# Side-chain replacements in a minibinder against lumazine-binding protein

The target was lumazine-binding protein from Flavobacteriaceae: MFKKSFKVNGQEDIDDFMLMIDATYHKYSDLTRKDFFAKNSEKIFKTNNSDKLEFEIKNQSLNKIKNLYFTNIFKVDIQILNIDFDLSIIKIKHNFFNQKGELCAILSCNIHWYVKVMTY

The starting binder was an 81-residue miniprotein: MIKLLEIYENKNGNIILYVQVGDELFAMRYRPEKGPDDLLIISDNDDATEEEKEKAIKKVRKEFKKEYKRIRREIKKRLKR

Predicted starting complex, target first:
């Protein structure tokens, strides 16, 4: 299972009540997903043109289960839920874990991918 | 004695502290303009009950007040104020 560890940035990642803000969940999901795709894109998307892949997030949903505070290192994973090659849509789930391994949040997203083609 | 592990200043001027008191760890929001009595404190001990956390926070609040001049000086020094 692919996952990454992050340390909360006490200046940027939390609100004035020391809780992780929604933007932070999206930020670290994006970082995890980009690293995962960079390492696996040819196999996932069945293309030799992985460096030309572009991604557009079509929608996202965030479900918070347990508060994440600035205090600690947290982990973000990535799971592919579904790939539709006809529509070029990949459905992704990110789980967020605290340092004790407890599930704190789930971010789900649908992503459209395409290969950017330069024309004359 | 309160040990300041991490110190951050946010864009609103609030100071975010990660502190150690004995074997216990806490996060604090400290607002310098409000003084030592205006603290938001969160226990970093998920194994503790809410009652245990409340008792520990009360102790840390008292210790912060007792050590306030030292803590304020240390924060200013590490933030280069």

All structures and binding outcomes described here were predicted computationally, not measured.

## E9Y+R29N+D46M

The E9Y+R29N+D46M variant was predicted to associate less readily than the baseline, the starting design. No reliable complex emerged. Binder R29, on strand 3, had hydrogen-bonded to the target's D16 backbone and lain against M18, a reach asparagine probably could not match. However, binder D46 had also touched target K100, and E9 had grazed Q11, so the cause remained ambiguous.

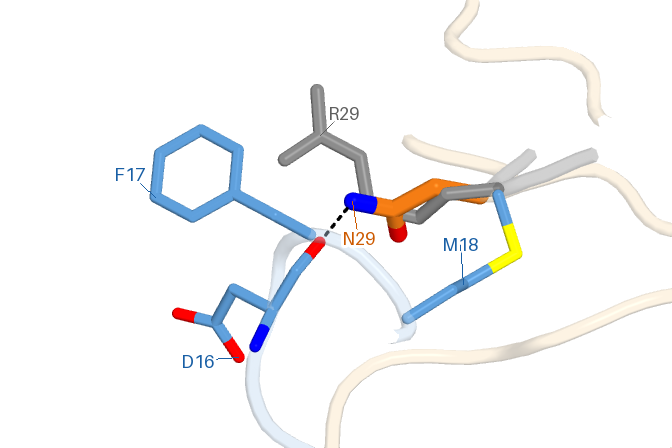
R29N near target D16, F17 and M18, with the old side chain gray, the new one orange and target residues blue. Each close-up shows one of several predicted models, with close polar atoms joined by dashes; the description keeps to bonds found in a majority of the models.

## N14E

For N14E, predicted binding deteriorated, and the binder could not be placed with confidence. Its N14, on strand 2, had hydrogen-bonded to target D16. Glutamate cannot donate that bond and brings a negative charge toward the aspartate, which probably explains the loss.

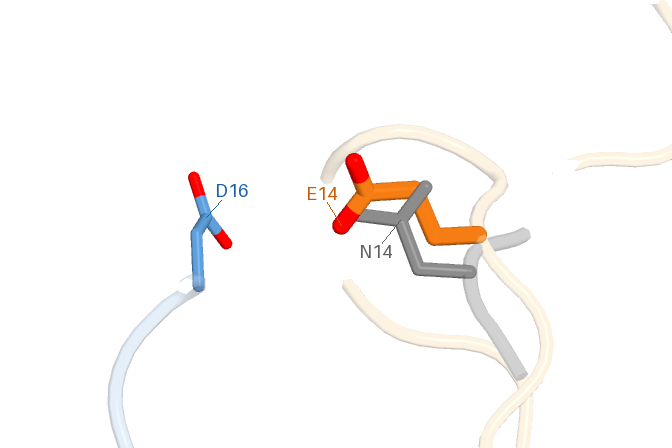
N14E beside target D16.

## I16F+I42A

The computed verdict on I16F+I42A was steady binding, so the baseline stayed. On binder strand 2, F16 kept the isoleucine's contacts with target I14, M18 and F70 and also reached D16. On strand 4, A42 still touched Y69 but let go of M18. A gain may have offset a loss, or both replacements may have mattered little.

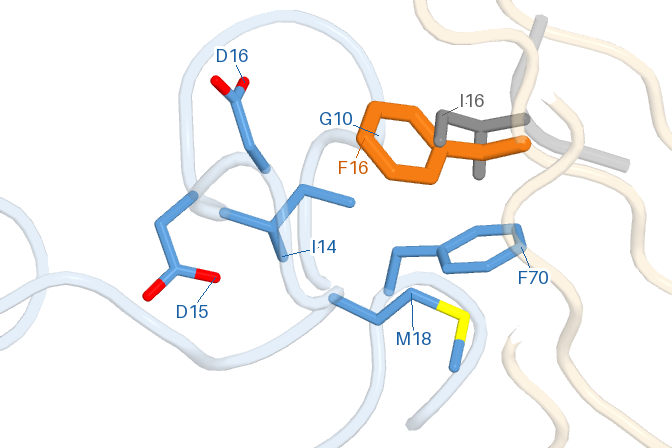
I16F among target I14, D16, M18 and F70.

## N12E+M28R+I42L

With N12E+M28R+I42L, modelled association weakened, leaving no dependable pose. Binder N12, in a loop, had hydrogen-bonded to target D16, so repulsion was again plausible. Yet M28R put a charge on strand 3 where methionine had brushed target M18, and I42L reshaped a side chain resting on M18 and Y69.

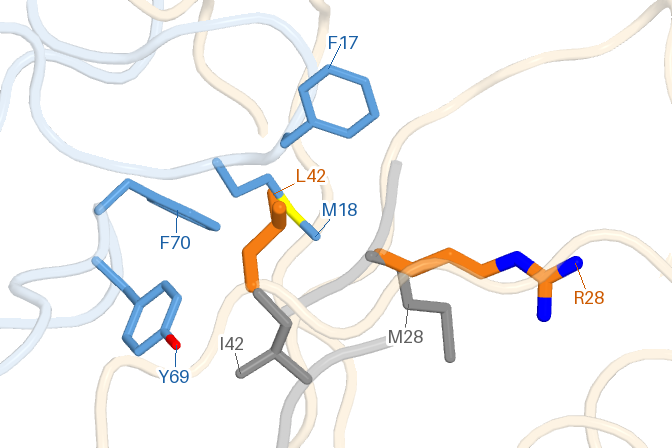
I42L and M28R near target M18 and Y69, laid onto the earlier design's pose.

## Y18L

The Y18L variant was predicted to associate about as readily as the baseline and was not kept. Binder Y18, on strand 2, had rested against target F70 and T71, whereas leucine met only F70. The aromatic ring and its T71 contact appeared dispensable.

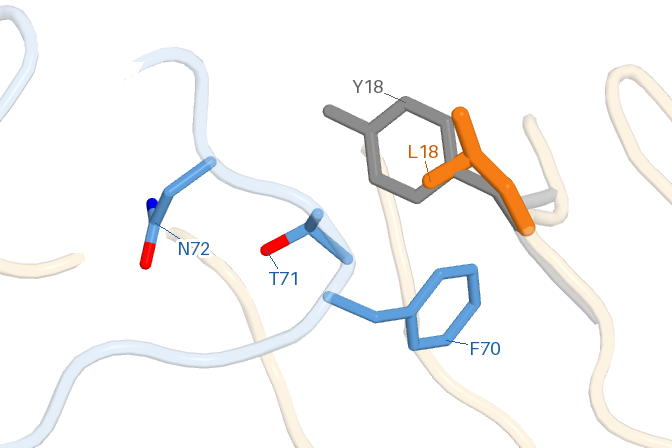
Y18L beside target F70, T71 and N72.

## R29M+L40Q

For R29M+L40Q, binding was expected to deteriorate, and no convincing complex formed. Methionine could not supply binder R29's side-chain hydrogen bond to the target's D16 backbone. Glutamine put a polar amide on strand 4, where L40 had covered the nonpolar target residues F17 and M18. Either could have been responsible.

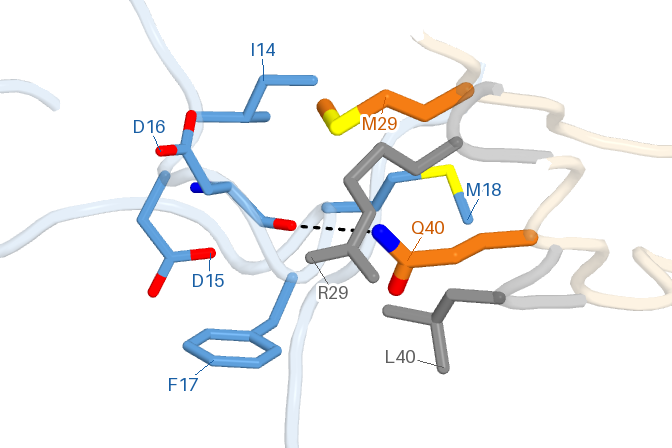
R29M and L40Q near target D16, F17 and M18.

## Y8E+Y18R+L40A

The prediction for Y8E+Y18R+L40A was worse binding, with the binder's placement uncertain. Its Y8, on strand 1, had lain against target G10 and F70, and Y18 had also touched F70. Charged residues probably made poor neighbors for that ring, while alanine at binder position 40 offered F17 and M18 little surface.

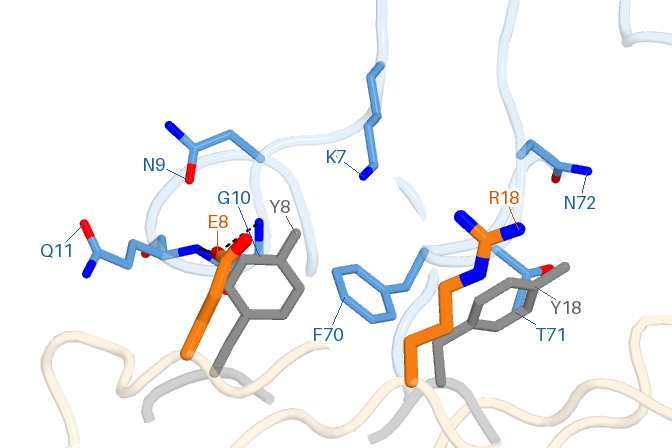
Y8E and Y18R near target G10, F70 and T71.

## Y18S+A27L

With Y18S+A27L, predicted association held, and the baseline was unchanged. Binder S18 retained target F70 but lost T71. On strand 3, L27 kept the alanine's contacts with M18 and F70 and extended to Y69 and T71. There was evidently room for leucine, at least alongside serine, but no net benefit.

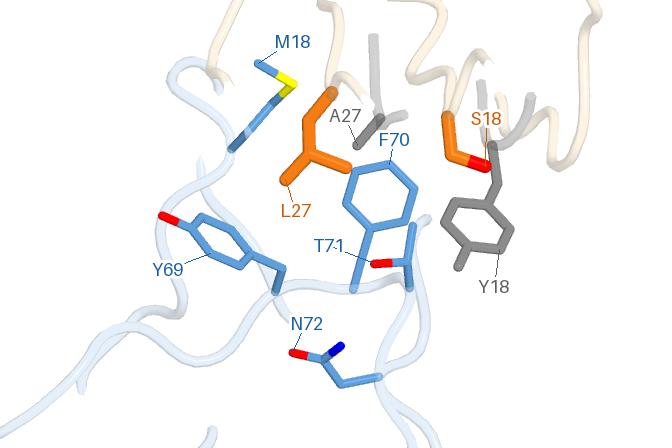
A27L and Y18S near target M18, Y69, F70 and T71.

## N12S+A27I

The N12S+A27I variant was predicted to associate less readily than the baseline and gave no trustworthy pose. Serine may have been too short to preserve binder N12's bond to target D16. Alternatively, isoleucine, which branches nearer the backbone than leucine, may have crowded target M18 and F70, especially with binder Y18 still present.

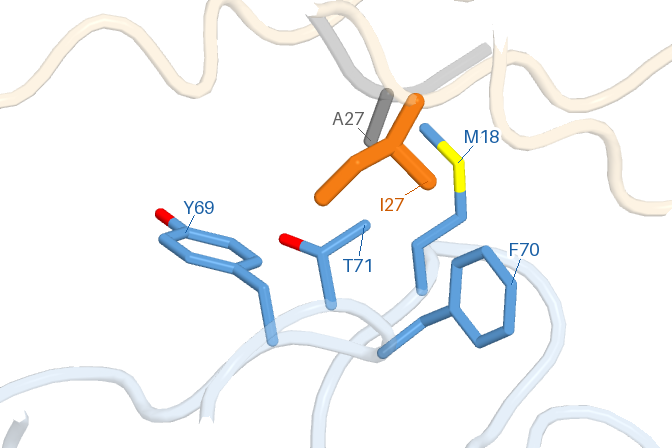
A27I facing target M18, Y69 and F70.

## N12D+L17F+R29E

For N12D+L17F+R29E, modelled binding declined, and the complex was poorly defined. Binder N12 and R29, both hydrogen-bonded to target D16, became carboxylates that would be expected to repel it. L17, on strand 2, had only skimmed target F70, so its replacement was a less obvious suspect.

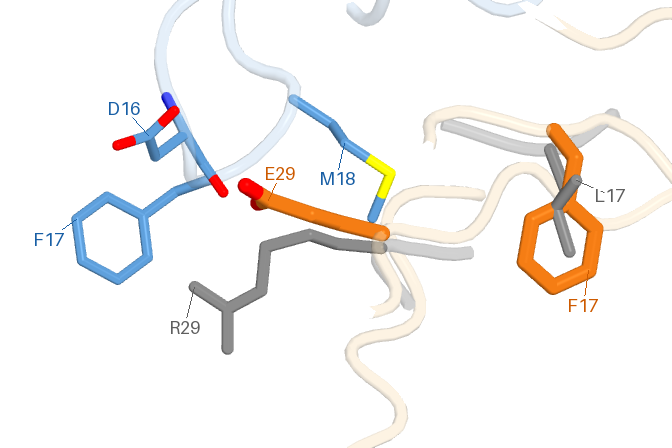
R29E and L17F near target D16, F17 and M18, laid onto the earlier design's pose.

## Y18L+L40Q+D46N

The computed verdict on Y18L+L40Q+D46N was worsened binding, without a credible pose. Y18L alone had been tolerated, and D46N removed a binder loop charge near target E102, though also near the oppositely charged K100. Suspicion fell mainly on L40Q, again placing a polar group by target F17 and M18, but it was never tested alone.

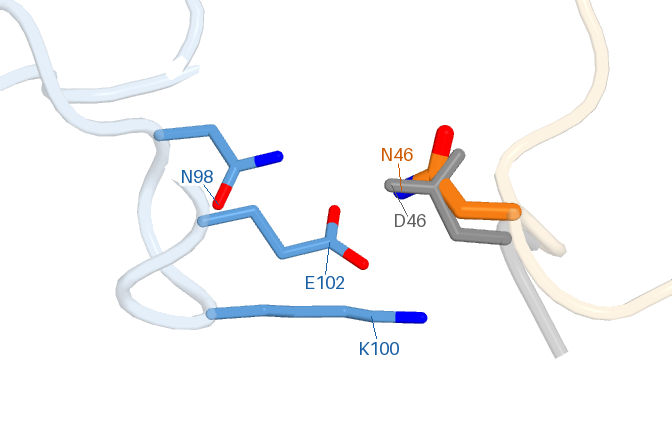
D46N near target N98, K100 and E102, laid onto the earlier design's pose.

## Y8H+I16F+D44Q

With Y8H+I16F+D44Q, predicted association improved, and this variant became the baseline. Each position kept its target partners: H8 lay on G10 and F70, F16 on I14, M18 and F70, and Q44, in a loop, hydrogen-bonded to T71. The contacts therefore did not explain the gain. A snugger ring fit or the removal of a charge may have helped, but no single replacement could be credited.

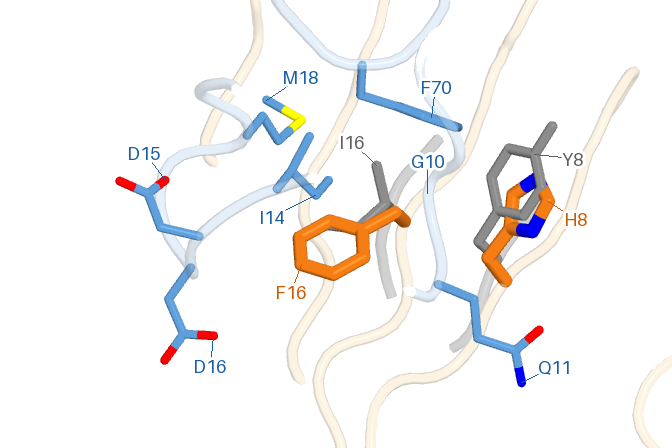
I16F and Y8H near target G10, I14, M18 and F70.

## D46F

The D46F variant was predicted to associate more readily than the baseline and replaced it. In the binder loop, aspartate had touched target K100, while phenylalanine covered both Q99 and K100. These polar residues have methylene groups on which a ring can rest, probably explaining the benefit. Elsewhere, binder E9 gained a backbone hydrogen bond to target Q11, and Y18 reached K7.

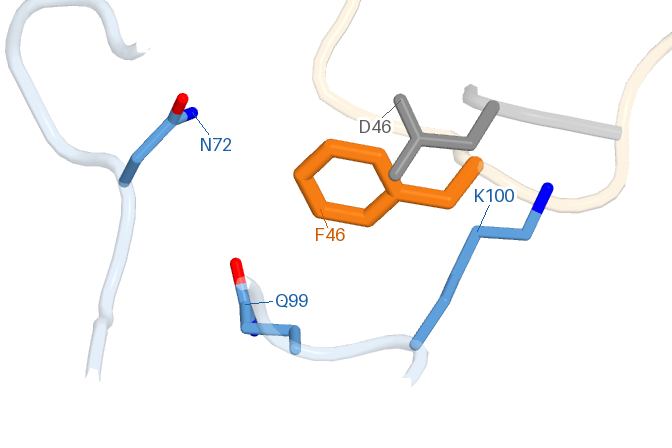
D46F beside target Q99 and K100.

## R29F

For R29F, predicted binding deteriorated sharply, and no reliable pose remained. This variant isolated the binder's arginine. Phenylalanine could in principle cover target M18, but it could neither hydrogen-bond to the D16 backbone nor complement that residue's charge. Nonpolar bulk was apparently no substitute.

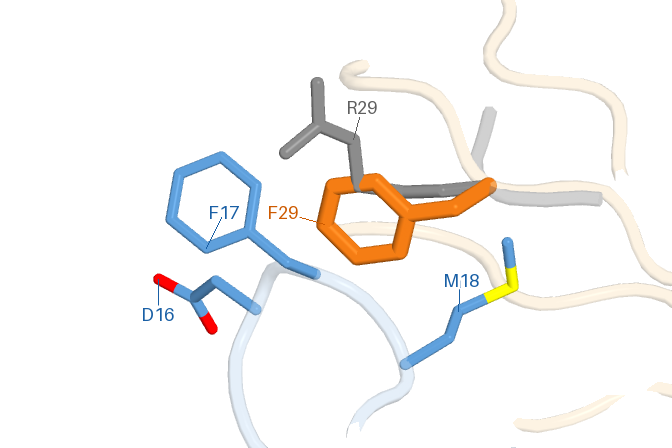
R29F near target D16, F17 and M18, laid onto the earlier design's pose.

## E6M+L17V+Y18F

The prediction for E6M+L17V+Y18F was much worse binding. On binder strand 1, M6 touched target F70 but gave up the glutamate's salt bridge to K7. F18 kept T71 while losing K7 and F70, and V17, like leucine, only brushed F70. The lost salt bridge was a plausible cause, although the variant could not separate it from the other changes.

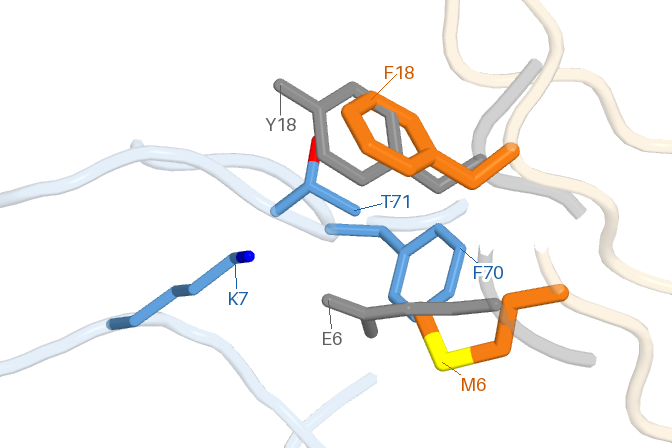
Y18F and E6M near target K7, F70 and T71.

## N12M+L17M+R29H

With N12M+L17M+R29H, modelled association fell steeply, and the binder found no well-defined placement. Methionine could not reproduce binder N12's hydrogen bond to target D16, and histidine was shorter than R29 and probably uncharged. L17M altered only a glancing contact with target F70, so disruption around D16 seemed the likelier explanation.

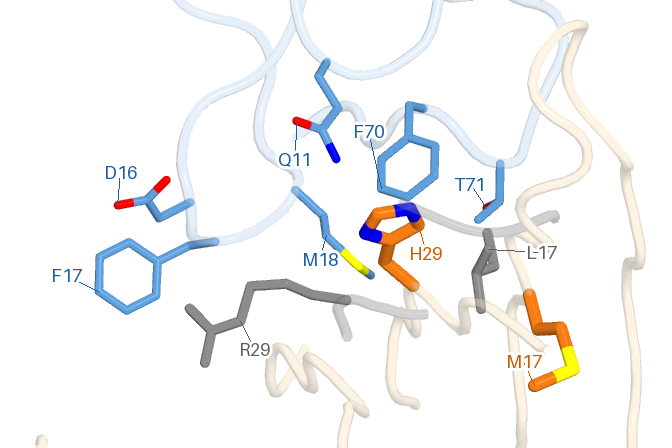
R29H and L17M near target D16, M18 and F70.

## Y18A+Q44N

The Y18A+Q44N variant was predicted to associate more readily than the baseline and was carried forward. Binder A18 kept target F70 but relinquished K7 and T71. Q44 had by then been hydrogen-bonding to T71 and N72, and N44 retained only N72. Meanwhile, binder E6 gained contact with F70, L25 with T71 and F46 with N98. The smaller side chains may together have let their neighbors settle closer.

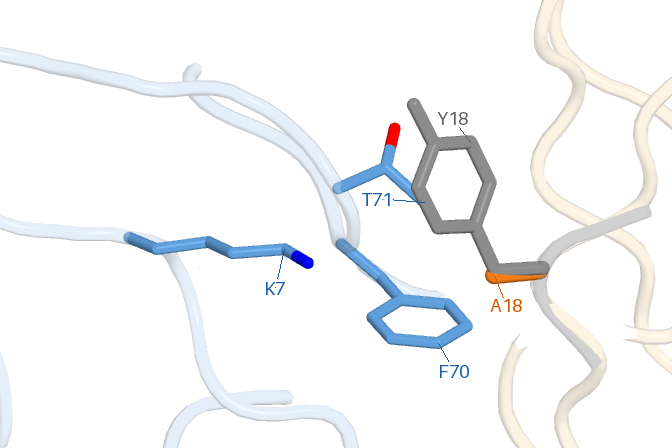
Y18A near target K7, F70 and T71.

## K80S

For K80S, predicted binding persisted essentially unchanged, and the baseline kept its lysine. This position, in a loop at the binder's C-terminus, made no lasting target contact with either side chain, consistent with the neutral outcome.

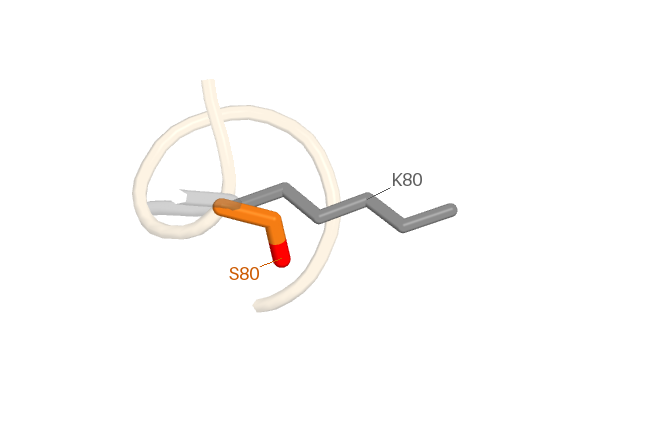
K80S, with no target residue near enough to draw.

## H8V+F26S+R29Q

The computed verdict on H8V+F26S+R29Q was greatly worsened binding. Binder V8 matched the histidine's contacts, by then target G10, Q11 and F70, while S26, on strand 3, lost a faint contact with T71. Q29 still hydrogen-bonded to the D16 backbone but lacked arginine's charge and M18 contact. The binder's E9–Q11 and N12–D16 bonds and A18–F70 contact also disappeared. That backbone bond alone may have been insufficient at position 29, though F26S could also have unsettled the binder's fold.

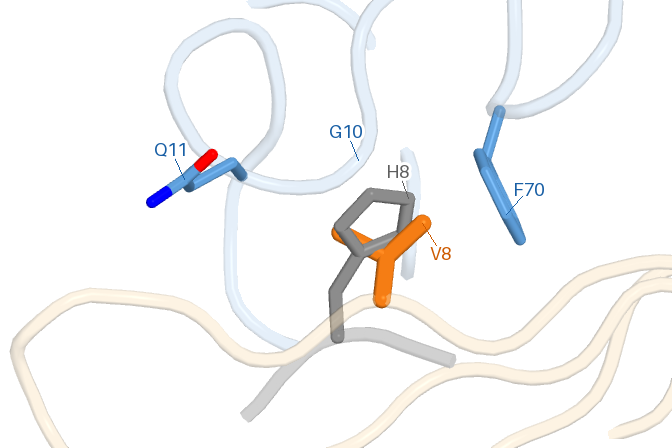
H8V beside target G10, Q11 and F70.

## What the predictions favored

The best design was the Y18A+Q44N variant, which differed from the start by Y8H+I16F+Y18A+D44N+D46F. It was predicted to bind far better than the starting binder, with a confidently modelled interface.

Its sequence was: MIKLLEIHENKNGNIFLAVQVGDELFAMRYRPEKGPDDLLIISNNFDATEEEKEKAIKKVRKEFKKEYKRIRREIKKRLKR

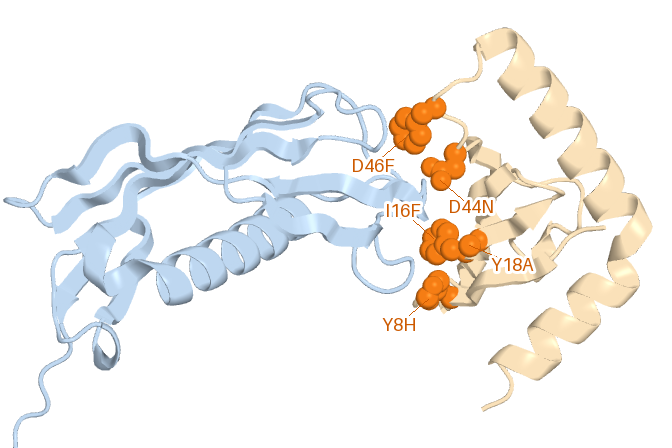
The final complex, with the target pale blue, the binder pale orange and side chains differing from the start as orange spheres.

The predictions favored hydrogen-bond donors around target D16: asparagines at binder positions 10, 12 and 14, and arginine at 29, which also covered M18. Every variant replacing N12, N14 or R29 fared worse, though only N14E and R29F were tested alone.

Against target I14, F17, M18, Y69 and F70, the models favored mostly nonpolar surface, supplied by binder F16, A27, L40 and I42, with H8 alongside F70. Position 18 needed no ring, and the best design had alanine there. Toward the edges, it paired binder E6 with target K7, E9 with Q11 through the backbone, L25 with T71 and N44 with N72. An aromatic ring at binder position 46, lying over target N98, Q99 and K100, was the only replacement to improve predicted binding on its own.

The predictions argued most clearly against acidic side chains near target D16 and against replacing binder R29. More tentatively, since these changes came in combination, they disfavored polar or small residues at binder position 40, charged residues at 8 and 18, and loss of the E6 salt bridge.